Designing an antibody Fv against an SCP2 sterol-binding domain

A surface that mixes greasy and polar groups poses a double problem for a binder. Nonpolar side chains must be covered closely enough to exclude water, while any charge or backbone group buried alongside them needs a new partner. The site considered here, on an SCP2 sterol-binding domain-containing protein from Myxococcota, was of this kind: mostly helical, rich in methionine, and interspersed with polar and charged residues.

Target sequence: MSTPAEIFEKIAAKAAENPSEAHAVDAIFQFDITGDDGGTFVLNMKSDNGGNFLSREPNPNAVATITVDGADWSAMVAGELDPMQAFMGGKIKIDGDMTAAMKLPGLMKLAQ

Starting Fv: VH: EVQLVESGGGLVQPGGSLRLSCAASGFTFSSYFMNWVRQAPGKGLEWVSYISDSGGVTYYADSVKGRFTISRDNAKNSLYLQMNSLRAEDTAVYYCARLYSKYRGGPSFDHWGQGTLVTVSS VL: DIQLTQSPSSLSASVGDRVTITCQASQDINKYLNWYQQKPGKAPKLLIYDATSLQTGVPSRFSGSGSGTDFTFTISSLQPEDIATYYCQQSGLFPPWTFGGGTKVEIK

Computed backbone of the complex, before any changes:
Amino acid sequence: MSTPAEIFEKIAAKAAENPSEAHAVDAIFQFDITGDDGGTFVLNMKSDNGGNFLSREPNPNAVATITVDGADWSAMVAGELDPMQAFMGGKIKIDGDMTAAMKLPGLMKLAQ
Amino acid sequence: EVQLVESGGGLVQPGGSLRLSCAASGFTFSSYFMNWVRQAPGKGLEWVSYISDSGGVTYYADSVKGRFTISRDNAKNSLYLQMNSLRAEDTAVYYCARLYSKYRGGPSFDHWGQGTLVTVSS
Amino acid sequence: DIQLTQSPSSLSASVGDRVTITCQASQDINKYLNWYQQKPGKAPKLLIYDATSLQTGVPSRFSGSGSGTDFTFTISSLQPEDIATYYCQQSGLFPPWTFGGGTKVEIK
């Protein structure tokens, strides 16, 4: 069973393999993962980012902060929980620029 | 003033192809997600596809997935919809729509073009 | 997919009347519902977002209420220029986004 950290490391590895796909997203996202094996995960997918796609340090320049339980995050990435249902059910809390948050499906594909 | 002008509609036989265009002006096109929404004659509205501001993220309704391709050219302020393997049920007015989703809200289509009619008939 | 059921499909009212249109979602959609006005031969125009919030430039006689599965759109005093078809639309953060079947409003 993939932990939150393993999922984000996979996203970062996929982004490093195909930087143009990551740069198409062109935003910094902070994930505050709650529950066991949670923590802060920051994905820097800005088009000017040269190669460090994942950080554990909170980033005030993130365009959106996504708060979600680790089990729900893992289930969404695995295709077991519909992200729209999770959002409408209040399982995903988003603070910041909602337009940038609409890029999240593309990020989840990188983990798959 | 925000303007969206669709073009490229017309009559096409089943199995044919057609390419729609949407010319944008009056706003920073490259900063907005763009959408196609269609309306069959006498029917309601159906969301078809969206494309992110940079063009790197796309999404399609199940009814058109694999047949339609959305694209954009930010240097030309233009949105496109390539429609292949057209069917009678694709007959509709196709609208270009700008997506707005600032702050905490769900997305909404805050500006629409006047639409272009696509008729698929043998 | 989320289905939206609008009622009624059409109505006729006099100038000055209070008009009420309902939209019912097949599942809980929180506040993520928009209302659009479409005049004959024209594109839709956004009136209300997030169930209750009035879009800039929209007259205050238009309002929305509700959350969860049951939503209401109200015109407090119908005007001649309000002849149109009105659509609800569910707007979660992720597609697919769906529309109600529409309510045609006429002046008698």

All structures and binding outcomes below came from computation, and none was measured. Numbering runs sequentially along each chain and follows no antibody convention. Binder residues are labelled VH or VL, and residues without a label belong to the target. Each variant was compared with the parent sequence, meaning the best design up to that point.

1. The first variant changed L to F at position 93 of VL. In CDR-L3, the leucine had rested against a nonpolar patch formed by F87, I94, M98, A101 and M102. There was reason to expect that the mutation made binding weaker, and it was dropped. The variant could not be placed reliably on the target, so its contacts were unknown. A rigid aromatic ring may have been too bulky for so enclosed a position.

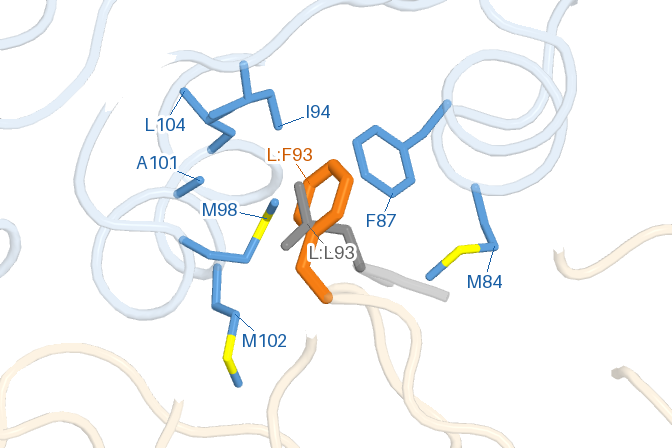
L to F at position 93 of VL near target F87, I94, M98 and M102, with the old side chain gray, the new one orange and target residues blue. Only one of the repeated predictions is pictured each time, with dashes for its possible hydrogen bonds; some don't hold up in repeat predictions, and the text doesn't count them.

2. This variant changed D to N at position 53 of VH, where the CDR-H2 aspartate had formed a salt bridge with K103. Carrying the mutation, the binder was predicted to bind worse than the parent sequence, which was kept. No dependable model of the complex emerged. Asparagine has nearly the shape of aspartate but no charge, so the loss of attraction to the lysine was the likely cause.

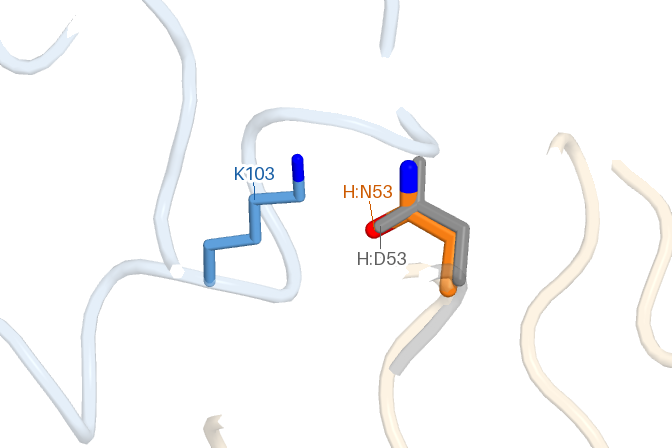
D to N at position 53 of VH beside target K103, with the variant laid onto the earlier design's pose.

3. The mutation here was L to M at position 93 of VL, again replacing the leucine that met F87, I94, M98, A101 and M102. Predicted affinity diminished relative to the parent sequence, and the leucine stayed. The binding geometry was again uncertain. Methionine is nonpolar too, but longer and more flexible, which suggested that this patch needed a compact shape as well as a greasy one.

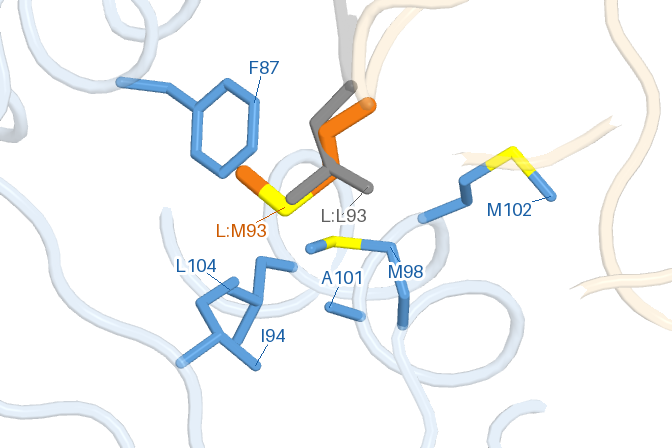
L to M at position 93 of VL among target F87, I94, M98, A101 and M102.

4. Two CDR-H3 mutations came together: K to T at position 102 and Y to F at position 103 of VH. The lysine had only grazed D97, and the tyrosine G96. The pair was expected to weaken the complex and was set aside. No trustworthy arrangement of the complex was found. Removing a positive charge near an aspartate, or a hydroxyl that could hydrogen bond, might have mattered, but neither mutation was tested alone.

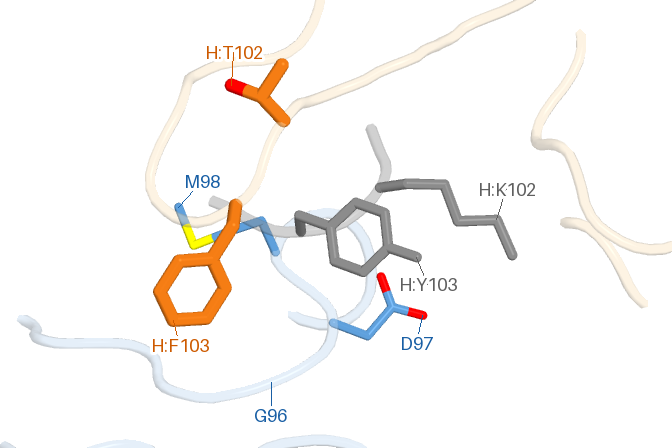
K to T at position 102 and Y to F at position 103 of VH, near target G96, D97 and M98.

5. The next variant changed S to Y at position 101 of VH, a CDR-H3 residue that had lain against M98. Following the mutation, the complex was computed to be less stable, so the serine remained. The tyrosine's contacts could not be established. Its large ring may have crowded the target or disturbed a loop shape that the small serine allowed.

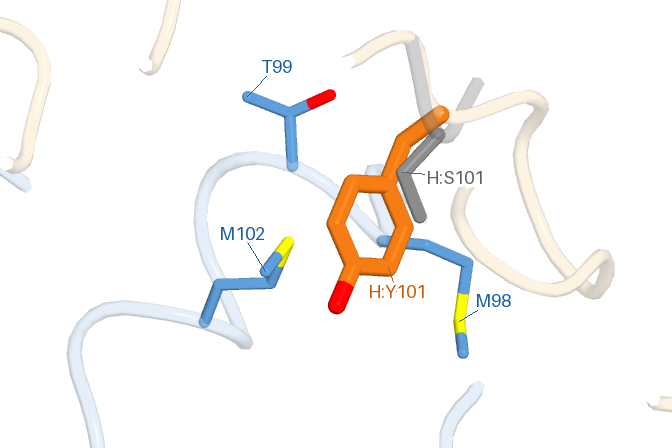
S to Y at position 101 of VH near target M98, T99 and M102, with the variant laid onto the earlier design's pose.

6. This variant changed Y to W at both position 59 and position 103 of VH. These tyrosines had made only marginal contact, with P105 and G96 respectively. Predicted binding worsened, and neither mutation was kept. The model gave no reliable placement. Tryptophan adds bulk and removes the hydroxyl, and either effect could have mattered at either position.

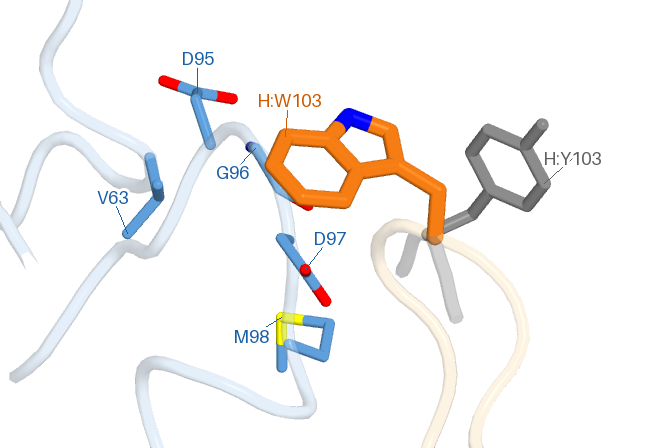
Y to W at position 103 of VH near target D95, G96, D97 and M98, with the variant laid onto the earlier design's pose.

7. In CDR-H1, F was changed to H at position 33 of VH. The phenylalanine had leaned on T99, M102 and K103. There was reason to expect stronger binding, and this variant became the parent sequence. The histidine stayed against T99 and hydrogen bonded to both its side chain and its backbone. Elsewhere, VH Y59 gained a hydrogen bond to the M102 backbone, while VL I2 lost contact with M84. Histidine probably suited the position because it kept a flat ring while supplying polar partners that phenylalanine could not.

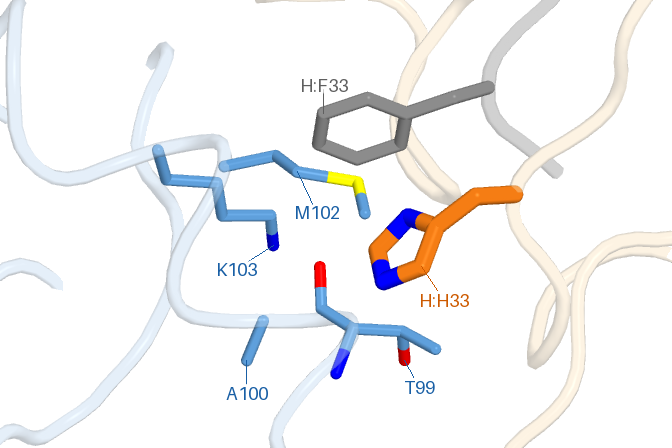
F to H at position 33 of VH beside target T99, A100, M102 and K103.

8. This variant combined Y to V at position 50 with P to I at position 107 of VH. Both old residues, in CDR-H2 and CDR-H3 respectively, had been in contact with M102. Carrying the pair, the binder was predicted to bind far better, and both mutations entered the parent sequence. The valine still met M102, whereas the isoleucine had no consistent target contact. VH H33 and VH V57 now also reached M102, and VH S54 hydrogen bonded to D26. In exchange, VH L99 and VL F94 left M102, and VL P93's predecessor, VL L93, left I94. The smaller valine may have let the methionine settle differently among the VH residues, but replacing proline could also have relaxed CDR-H3, so the credit belonged to the pair.

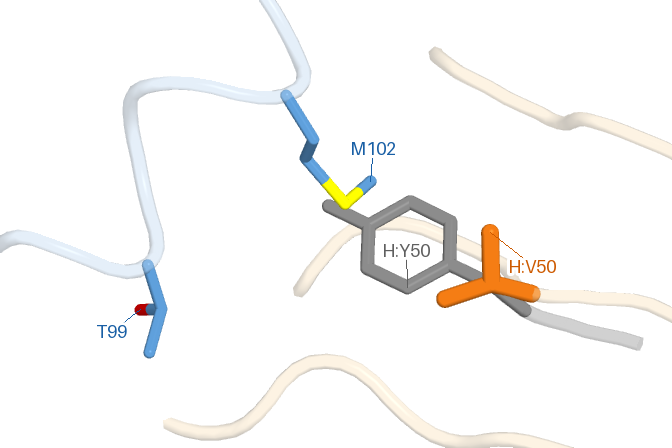
Y to V at position 50 of VH near target T99 and M102.

9. In CDR-L1, Y was changed to T at position 32 of VL. The tyrosine had covered F87 and M88. Predicted affinity fell far below that of the parent sequence, and the mutation was discarded. Threonine scarcely reached either residue. The interface also shifted, with VH S54 losing its hydrogen bond to D26 and VH Y103 losing one to D95. New contacts from VH I107 to T99, VL L93 to I94 and VL F94 to M102 did not compensate. The broad ring was probably needed to shield this nonpolar surface.

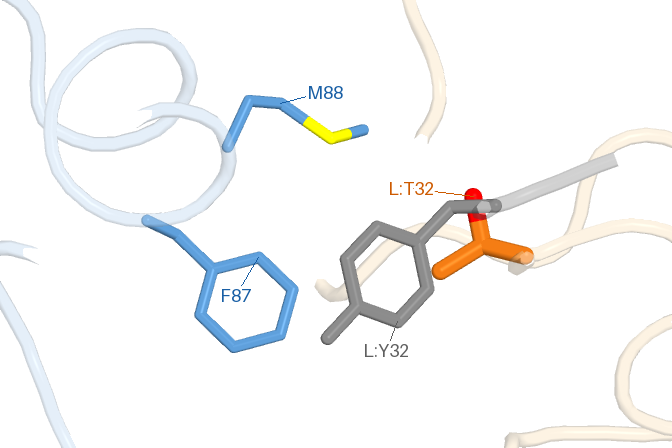
Y to T at position 32 of VL beside target F87 and M88.

10. This variant changed D to S at position 28 of VL, where the CDR-L1 aspartate had just brushed M88. The mutation was expected to leave the complex essentially unchanged, and the parent sequence stood. Serine made the same glancing contact. This peripheral position probably contributed little with either side chain.

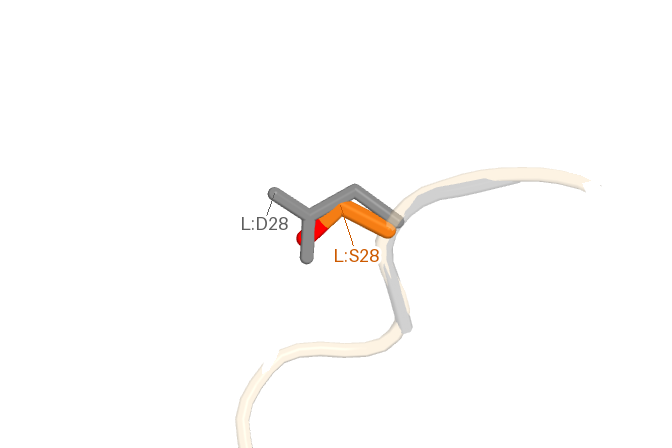
D to S at position 28 of VL, with no target residue close enough to be drawn.

11. The mutation here was L to P at position 93 of VL. In the parent sequence, the leucine lay against F87, M98 and A101. Following the mutation, the complex was computed to be more stable, and the variant became the new parent sequence. Proline kept F87 and M98 and reached I94 in place of A101. VH I107 gained contact with T99, while VH Y103 drew away from D95 and VL N30 lost a hydrogen bond to the M88 backbone. Proline's compact ring may have fitted the patch and stiffened CDR-L3. That reading agreed with the poorer predictions for the longer phenylalanine and methionine, although those were tested in an earlier parent sequence.

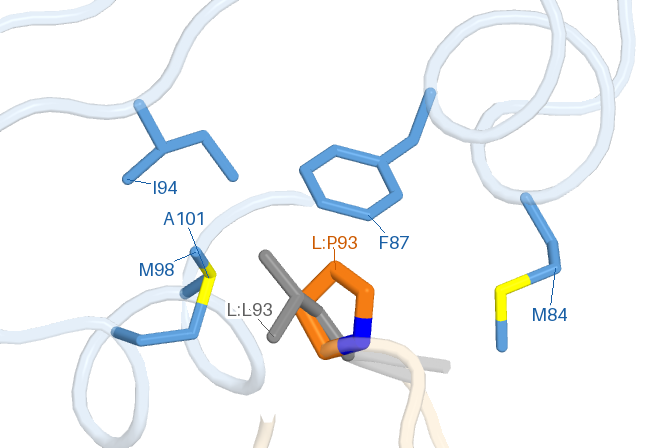
L to P at position 93 of VL near target F87, I94, M98 and A101.

12. This variant changed H to N at position 33 and L to Y at position 99 of VH. The histidine had hydrogen bonded to the side chain and backbone of T99 and rested against T99 and M102, while the leucine had touched T99. Predicted binding worsened, and the pair was not kept. Asparagine retained the backbone bond and the M102 contact, but lost the side-chain bond and close fit with T99. The tyrosine still met T99. Elsewhere, VH I107 reached M98, and VL P93 traded I94 for A101. A looser hold on T99 was a plausible cause, though the tyrosine's bulk could not be excluded.

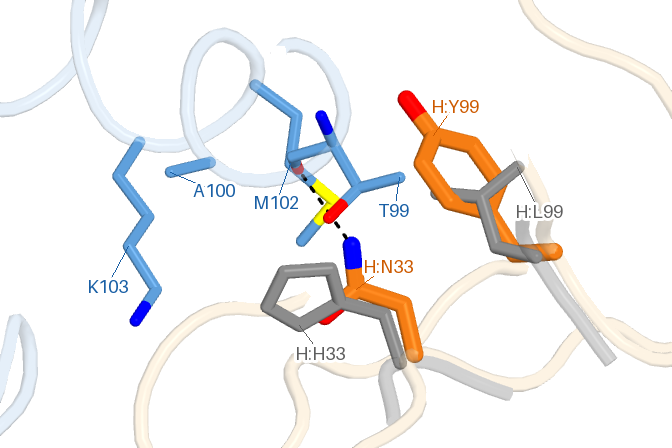
H to N at position 33 and L to Y at position 99 of VH, near target T99, M102 and K103.

13. This variant changed S to P at position 101 of VH, where the serine now only skirted D97, M98 and T99. There was reason to expect weaker binding, and the serine was retained. Proline remained lightly in touch with D97 and T99 but not M98, and VL P93 gained A101. These small shifts did not explain the outcome. Since tyrosine had also fared worse here, the loop may have needed a small residue with an unconstrained backbone.

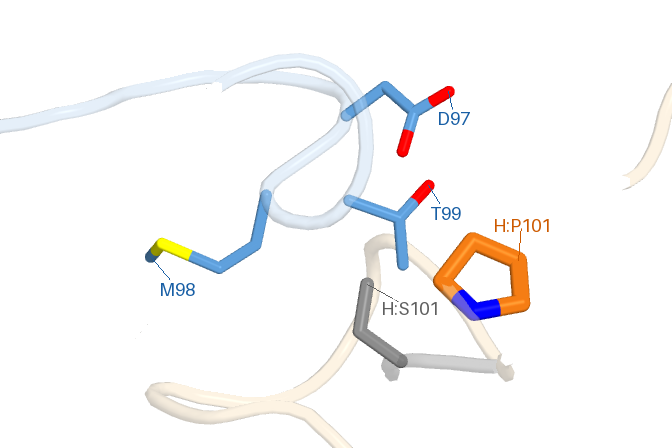
S to P at position 101 of VH near target D97, M98 and T99.

14. In CDR-H2, S was changed to T at position 52 of VH. The serine had made slight contact with M102 and K103. Carrying the mutation, the binder was predicted to bind much like the parent sequence, which was kept. Threonine fitted closely against both residues, but VH V57 lost its contacts with them. The added methyl group apparently took over a neighbour's role for no net gain.

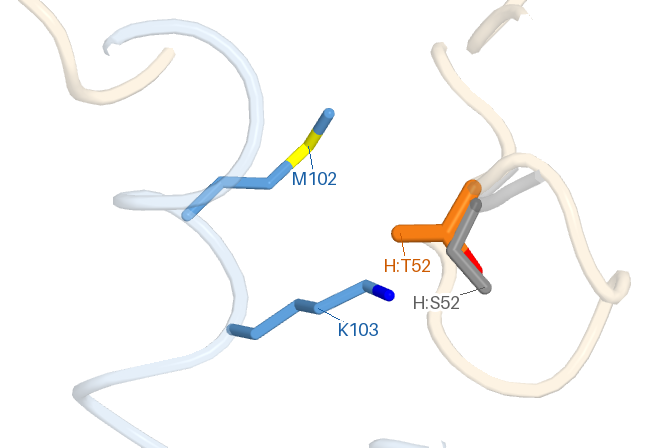
S to T at position 52 of VH beside target M102 and K103.

The best design overall was variant 11, which carried F to H at position 33, Y to V at position 50 and P to I at position 107 of VH, together with L to P at position 93 of VL. It was predicted to bind far better than the starting Fv, and its interface was modelled with confidence.

Final Fv: VH: EVQLVESGGGLVQPGGSLRLSCAASGFTFSSYHMNWVRQAPGKGLEWVSVISDSGGVTYYADSVKGRFTISRDNAKNSLYLQMNSLRAEDTAVYYCARLYSKYRGGISFDHWGQGTLVTVSS VL: DIQLTQSPSSLSASVGDRVTITCQASQDINKYLNWYQQKPGKAPKLLIYDATSLQTGVPSRFSGSGSGTDFTFTISSLQPEDIATYYCQQSGPFPPWTFGGGTKVEIK

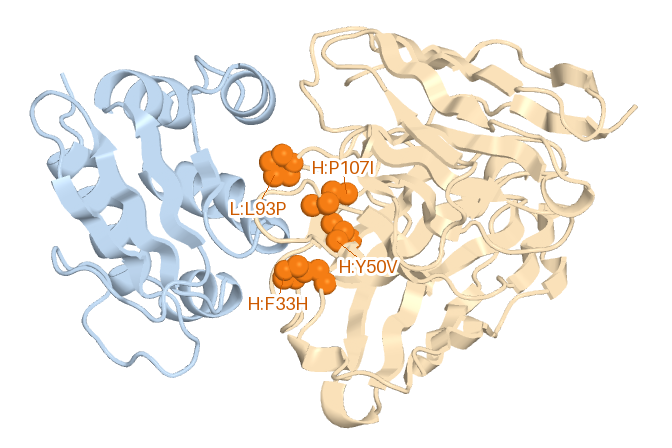
The whole final complex, with the target pale blue, the binder pale orange and the side chains that differ from the start shown as orange spheres.

On the VL side, the predictions favored close nonpolar cover: a broad aromatic ring at VL 32 over F87 and M88, and a compact residue, best of all proline, at VL 93 against F87, I94 and M98. VL I29 met M88, and VL F94 met P83, M84, A101, L104 and P105, though neither was varied.

On the VH side, they favored a polar ring at VH 33 to hydrogen bond with T99 and a negative charge at VH 53 facing K103. Valine at VH 50 and isoleucine at VH 107 were favored as a pair. In the final model, VH H33, VH V50, VH V57 and VH Y59 surrounded M102, VH Y59 also bonded to its backbone, and VH S54 bonded to D26.

The predictions argued against shrinking VL Y32, lengthening the side chain at VL 93, neutralising VH D53, or placing a bulky or rigid residue at VH 101. Replacing VH Y103 also fared poorly, though it was only tried alongside other mutations. The modest changes at VL 28 and VH 52 were tolerated without predicted benefit.